Client: A methionine on my target, an adenylate kinase from Acidobacteriota, sits among the hydrophobic side chains of my minibinder.

Target: MDVVLLGPPGAGKGTQAKRLAATFNLLHISTGDLLREEVGKGSELGQQAASYMQKGELVPDDLVAKMLVTRLHSQQGLAGCVFDGYPRTRAQAELLDGLLAELGRRVDVAVYLEVPDDEVVARLGGRRSCPSCGAVYHLRTQPPARDGVCDVCGSQLVVREDDKEEVIRQRLAVYRTHTEPLLELYGGRGVLARVPGQGTPEEVFLRLADAVRGGRER

Starting binder: GREGAIKFIMAFAKGILELSDEEMKELEEFFEKAKLNDEEFEEVFDFFIQLMEWAQDGNKEFVKEEGKEAVEYMVEKLKELEEEEKKQ

The predicted pose of the binder on its target:
Amino acid sequence: MDVVLLGPPGAGKGTQAKRLAATFNLLHISTGDLLREEVGKGSELGQQAASYMQKGELVPDDLVAKMLVTRLHSQQGLAGCVFDGYPRTRAQAELLDGLLAELGRRVDVAVYLEVPDDEVVARLGGRRSCPSCGAVYHLRTQPPARDGVCDVCGSQLVVREDDKEEVIRQRLAVYRTHTEPLLELYGGRGVLARVPGQGTPEEVFLRLADAVRGGRER
Amino acid sequence: GREGAIKFIMAFAKGILELSDEEMKELEEFFEKAKLNDEEFEEVFDFFIQLMEWAQDGNKEFVKEEGKEAVEYMVEKLKELEEEEKKQ
């Protein structure tokens, strides 16, 4: 069973993907996981990726595909994969389809985690910084002991909201532009499930798990 | 190993973060002197992998700013530790 998980940055997609992988006995695959494995073992593929990055270039699709082939052959004893952050484009989705088809497999369900833009901004924009000592806080995960006050030096914390929010909204617009073709592709195949990403992590996970079970039954 | 991961981080810092030669030297010195245990090193490596994923998603300028801030923090933390050792 192969699952594609889609969602904007800040949606909690990575954590949910790992939980889905554990629950359904799937291999969690992301571009980061692929690169971590190849780089960590010093492989030729990892060295090629570093060479692109050193030139200021992104890792090209054909190199990611080679890493993916290697990773797919290492999933013995697992029921399939959950793909997180790949594919990101229609071309990558078609490449993934070809790789899975060679193994007699397909994408059984694509789950799109819906989070409103304002909520993504709120989740990512919770950063607070001390202008005096440089300490960084996150209102949800690493809050200061006293609201608005640096734990280290006692200075008033600042919000760099204008720069951060505008950048976040620009990245969301780019994400939406690249994601719409994927939603059309998977929707046209009848494998797309849209899942509300609002609520507690447990509530969101239960909805994701239900969507995955629905894909398995097909 | 660590050597492969450090090479990747240095390549990413040079090409994507566009660190200066001086900043690159400070980052290299951090990895030589900070004496990170395995858990601390994996946290640093995971952070740079996350930045790489964001850059792949089209967030290159955001990643450049966040990455430079992180490197500055790491270097300043090393300097603080070295100053504390000199004070005995």

Consultant: That is the target's Met53, which meets binder helices 1 and 3. All structures and binding verdicts here are computed, not measured.

Client: Rate Q56K as a change to binding. The binder's Gln56, in helix 3, rests on target Leu58 and Val59 and hydrogen-bonds to Val59's backbone.

Consultant: Harmful, the prediction says. Lysine keeps those contacts and adds a salt bridge to target Asp61, but the binder shifts and loses some packing elsewhere, which may outweigh the gain.

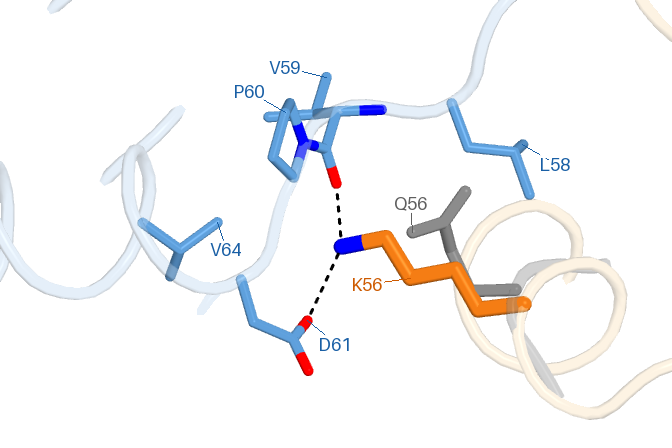
Q56K by target Leu58, Val59 and Asp61, with the old side chain gray, the new orange and target residues blue. Each close-up shows one of several predicted models, with close polar atoms joined by dashes; the text goes by what most predictions agree on, which may be fewer bonds.

Client: What does F45Q/Q56L/E66Q do to affinity? Binder Phe45, in helix 3, touches target Arg36 and Val39; Glu66, in helix 4, has no steady partner.

Consultant: It lowers predicted affinity. The pose shifts, Gln45 loses Val39, and Leu56 meets target Thr31, Leu58 and Arg88 without the backbone hydrogen bond. Either loss could matter.

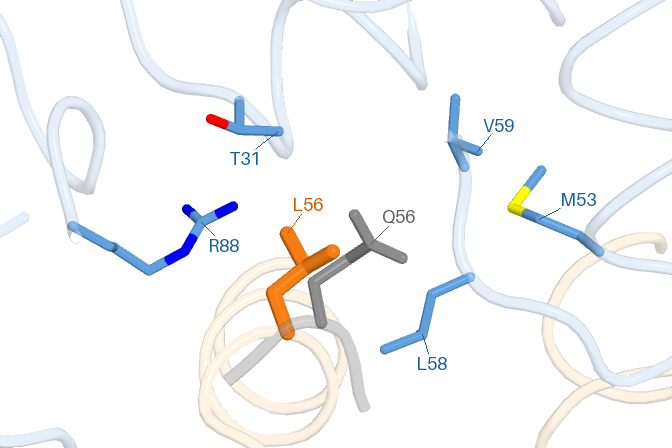
Q56L among target Thr31, Leu58, Val59 and Arg88.

Client: Does G15D hurt binding? Gly15, in binder helix 1, grazes target Met53, Gln54 and Gly56.

Consultant: Yes, it is predicted to hurt badly. No reliable pose emerges, perhaps because a charged side chain cannot fit so close to the target.

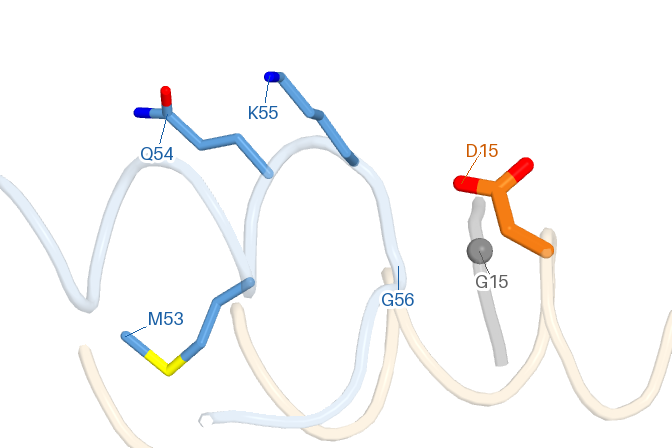
G15D near target Met53, Gln54 and Gly56.

Client: Is G4W/F12W/K14N likely to make the binder stickier? In its first helix, Phe12 contacts target Met53, while Gly4 and Lys14 brush target Val39 and Gln54.

Consultant: No, far less sticky in the model, with no dependable placement. The tryptophans may crowd the interface, but no single mutation can be blamed.

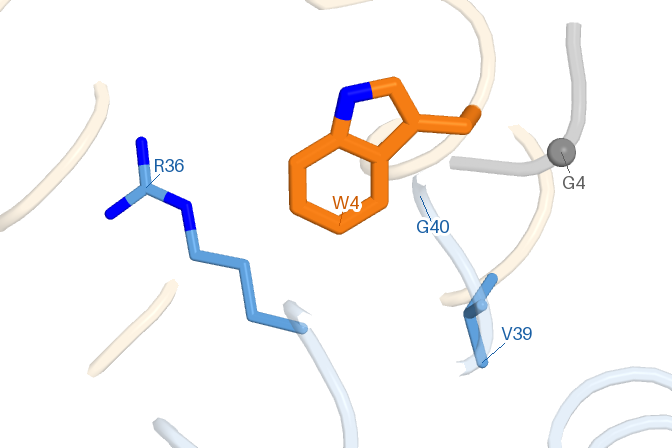
G4W near target Arg36, Val39 and Gly40.

Client: How would you rate E61P? Glu61, in binder helix 4, has no lasting target contact.

Consultant: Neutral, by prediction. Proline makes no steady contact either, and is probably tolerated because it sits near the helix's start.

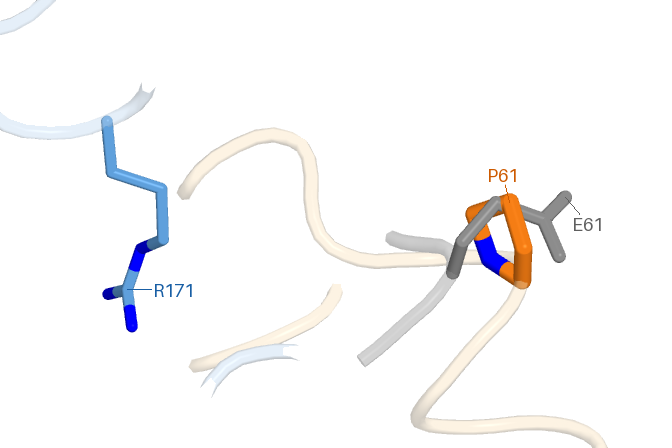
E61P with target Arg171.

Client: Tell me what D46N does to affinity. Asp46, in binder helix 3, forms a salt bridge with target Arg36.

Consultant: It leaves computed affinity about the same. Asparagine hydrogen-bonds to Arg36, apparently an adequate substitute.

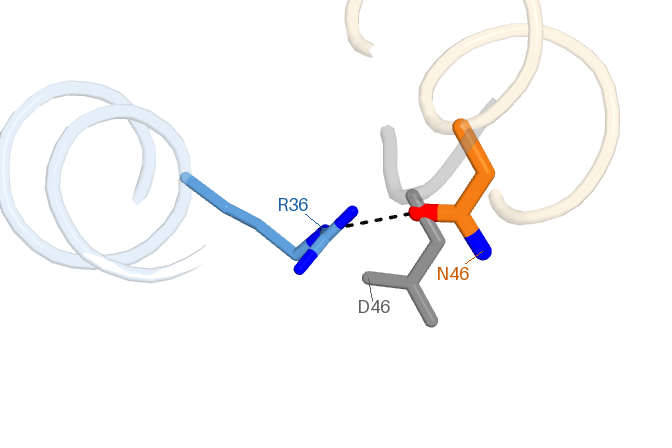
D46N beside target Arg36.

Client: Does D57A hurt? Binder Asp57, in helix 3, pairs with target Arg88.

Consultant: Yes, modelled binding weakens. Alanine hardly reaches Arg88 and the pose shifts, suggesting that the salt bridge helps seat the binder.

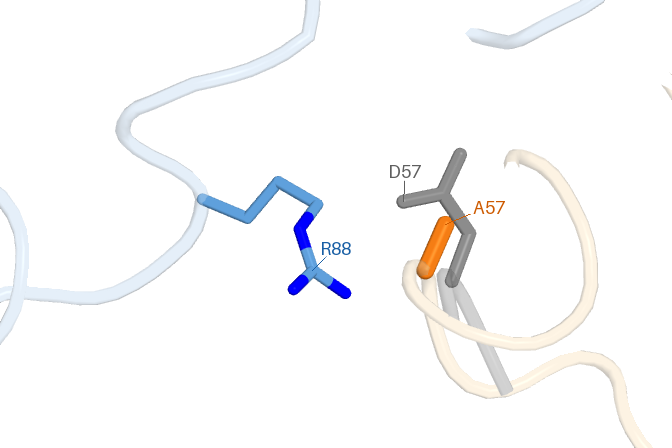
D57A beside target Arg88.

Client: Would E3K make it stickier? Glu3, in binder helix 1, has no steady hold on the target.

Consultant: No, little change is expected. Lysine finds no partner either, which probably explains why the charge reversal is tolerated.

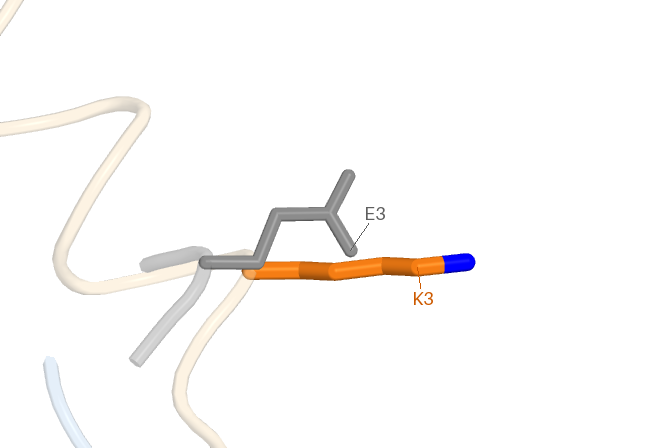
E3K, with no target residue close enough to draw.

Client: Rate A5K/F45M/E69Q. Binder Ala5, in helix 1, skims target Val39, which Phe45 contacts along with Arg36; Glu69, in helix 4, is unengaged.

Consultant: Predicted to be neutral. Met45 loses Val39, while Lys5 lies against target Val39 and Gly40 but near Arg36's positive charge. Binder Glu42 gains a bridge to Arg36, so gains and losses may cancel.

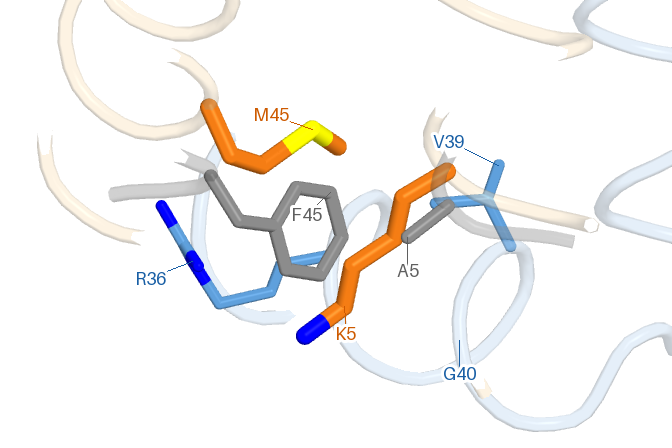
F45M and A5K around target Arg36, Val39 and Gly40.

Client: What happens to affinity with I16K? Ile16, in binder helix 1, leans on target Met53 and Gly56.

Consultant: Predicted affinity falls sharply, and no convincing pose remains. Burying a charge against that methionine is probably costly.

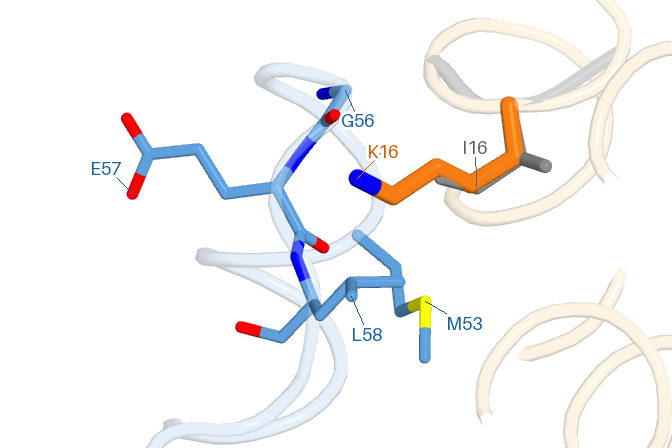
I16K overlaid on the earlier pose, near target Met53, Gly56 and Leu58.

Client: Does G4Q/K60N/E66F hurt binding? Binder Lys60, in helix 4, hydrogen-bonds to target Gly56's backbone; Gly4 and Glu66 make little or no contact.

Consultant: Yes, severely, in the prediction. The binder docks differently and loses that bond, with Gln4 on target Arg36 and Phe66 on target Ile168, Arg171 and Leu172. These contacts may compete with the original fit.

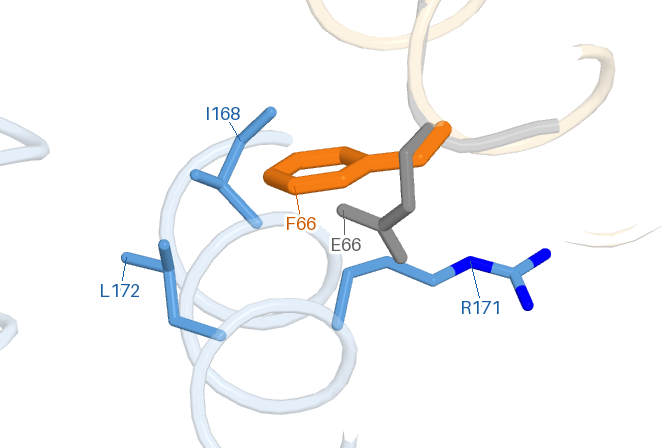
E66F in the new pose, by target Ile168, Arg171 and Leu172.

Client: Is N59F likely to make it stickier? Asn59, in the binder loop between helices 3 and 4, just reaches target Arg171.

Consultant: Yes, it is predicted stickier and becomes the current lead. Phenylalanine nestles among target Pro9, Leu124, Ile168, Arg171 and Leu172, and binder Trp54 also engages Pro9 and Leu124. The ring probably covers an underused hydrophobic patch.

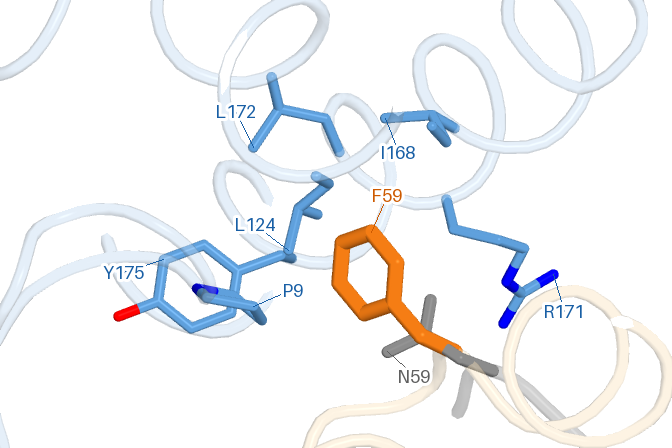
N59F among target Pro9, Leu124, Ile168, Arg171 and Leu172.

Client: Rate G4P/A5L/Q56K on that lead. Binder Gly4 and Ala5 graze target Val39; Gln56 still holds target Leu58 and Val59.

Consultant: Beneficial, as modelled, making this the current lead. Pro4 meets Val39, Leu5 covers target Arg36, Val39 and Gly40, and Lys56 bridges to target Asp61 in a shifted pose. Q56K alone did worse earlier, so the added packing may be responsible, or lysine may suit the new background.

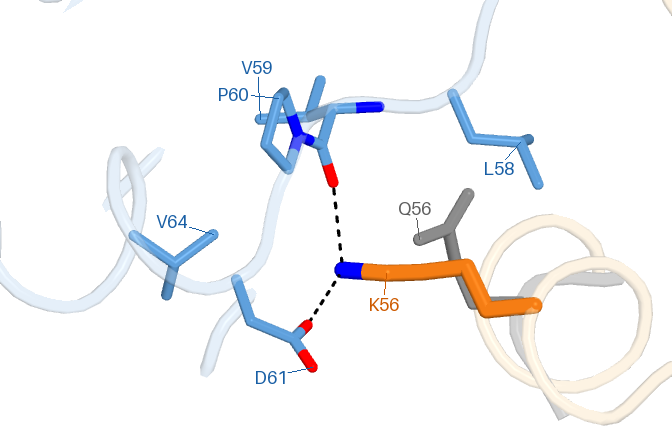
Q56K in the new pose, by target Leu58, Val59 and Asp61.

Client: What does E66L do to affinity? In the current lead, Glu66 now forms salt bridges with target Arg140 and Lys164.

Consultant: It reduces expected affinity. Leucine finds no steady contact, so those charge pairs probably matter.

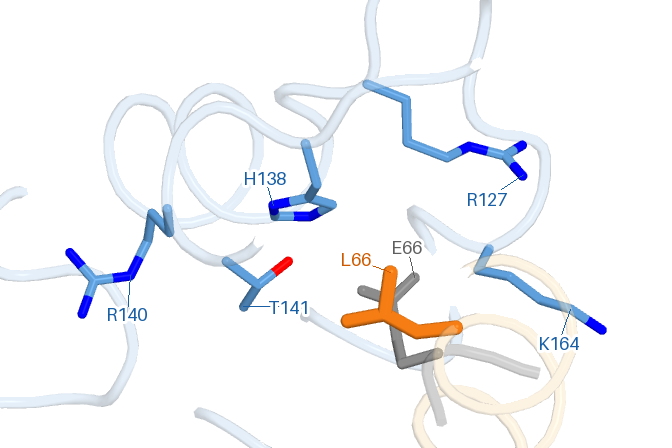
E66L near target Arg140 and Lys164.

Client: Does D46W hurt? Binder Asp46 now pairs with both Lys18 and Arg36 of the target.

Consultant: Yes, predicted binding suffers. Tryptophan lies against target Gly32, Asp33 and Arg36, but both bridges go, as does binder Glu42's to Lys18. Given asparagine's earlier tolerance, this spot seems to prefer small polar residues.

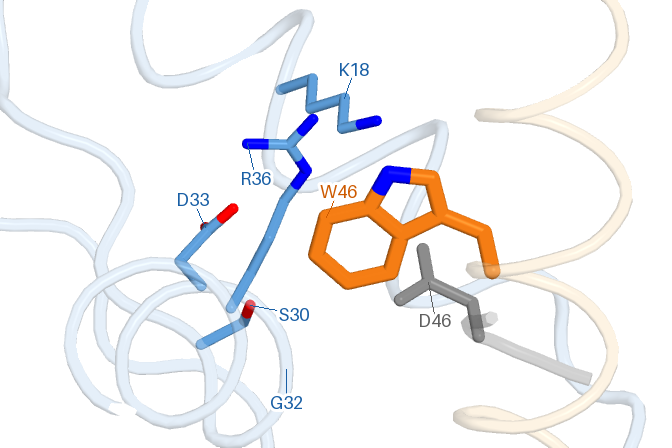
D46W by target Lys18, Gly32, Asp33 and Arg36.

Client: Would E42D make it stickier? Glu42, in binder helix 3, bridges target Lys18 and Arg36 but sits near the target's negative Asp33.

Consultant: No, computed binding is about level. The shorter acid keeps Arg36 and loses Lys18, perhaps offset by less repulsion from Asp33.

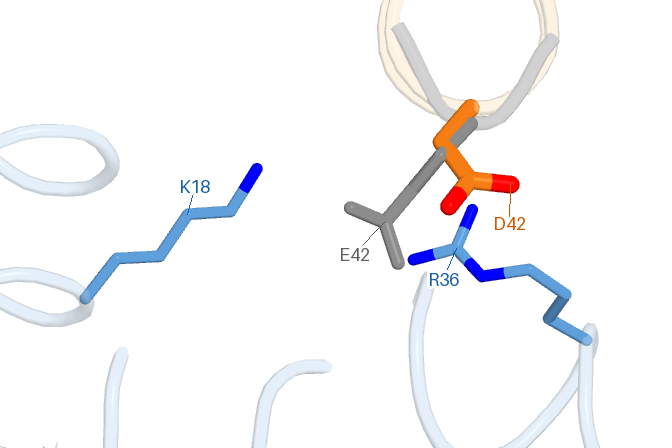
E42D with target Lys18 and Arg36.

Client: Rate F62R. Phe62, in binder helix 4, rests on target Lys164, Val167 and Ile168.

Consultant: Harmful, by prediction. Arginine bonds to target Asp163 and Leu124's backbone but approaches the target's positive Arg127. Those polar links apparently cannot replace the ring's packing.

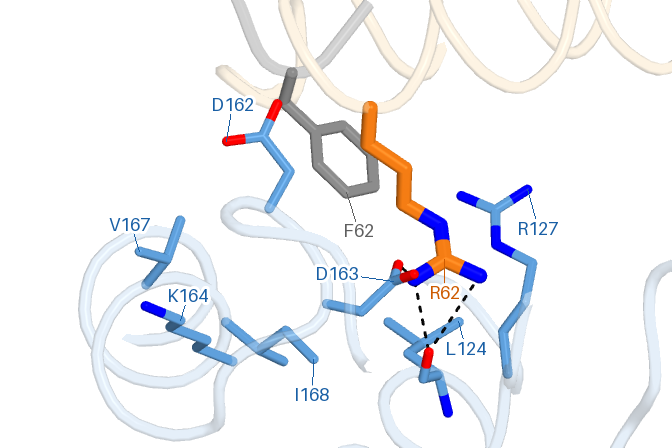
F62R among target Leu124, Arg127, Asp163 and Val167.

Client: Tell me what L5M/F12W/G15N does to affinity. Binder Leu5 covers target Arg36, Val39 and Gly40, Phe12 touches target Met53, and Gly15 skims target Gly56.

Consultant: It lowers predicted affinity greatly. Met5 and Trp12 keep the same partners, and Asn15 hydrogen-bonds to the target backbone at Met53 and Gln54, though the bridges to target Lys18 disappear. The contacts don't readily explain so large a drop; crowding at binder position 12 or 15 is possible.

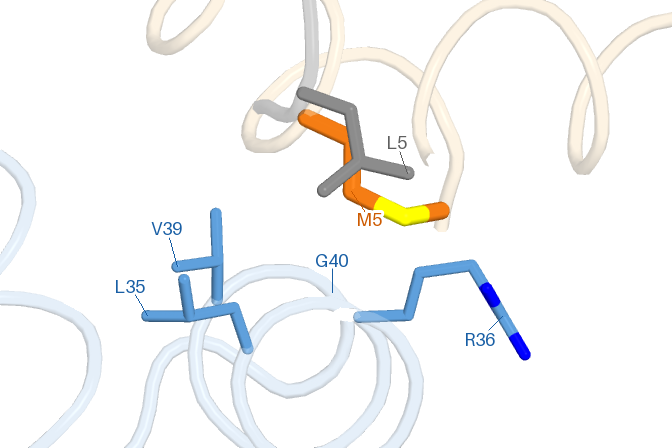
L5M by target Arg36, Val39 and Gly40.

Client: Which design comes out best overall?

Consultant: The one carrying G4P/A5L/Q56K/N59F, predicted to bind far better than the start, with a confidently modelled interface: GREPLIKFIMAFAKGILELSDEEMKELEEFFEKAKLNDEEFEEVFDFFIQLMEWAKDGFKEFVKEEGKEAVEYMVEKLKELEEEEKKQ

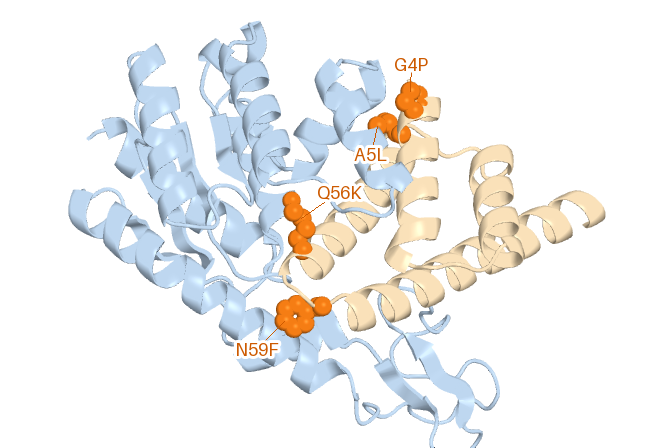
The final complex, with the target pale blue, the binder pale orange and side chains changed from the start as orange spheres.

Client: So what does this target want from a binder?

Consultant: The predictions favor hydrophobic cover on two target surfaces. Binder Pro4, Leu5, Phe8, Phe12 and Ile16 line the region around target Val39, Met53 and Leu58. The binder's aromatic Trp54, Phe59 and Phe62 cover the helix bearing target Val167, Ile168 and Arg171.

Around these, they favor binder acids facing target bases: Asp57 at Arg88, Glu66 at Arg140 and Lys164, and Asp46 at Arg36, where asparagine also served in the starting design. Binder position 56 seems to want a hydrogen-bond donor for target Val59's backbone.

They favor keeping glycine at binder position 15, and avoiding positive charge at 16 or 62 and bulk at 46. Tryptophan at 12 is suspect, though never tried alone. A new salt bridge may not pay if it costs hydrophobic packing.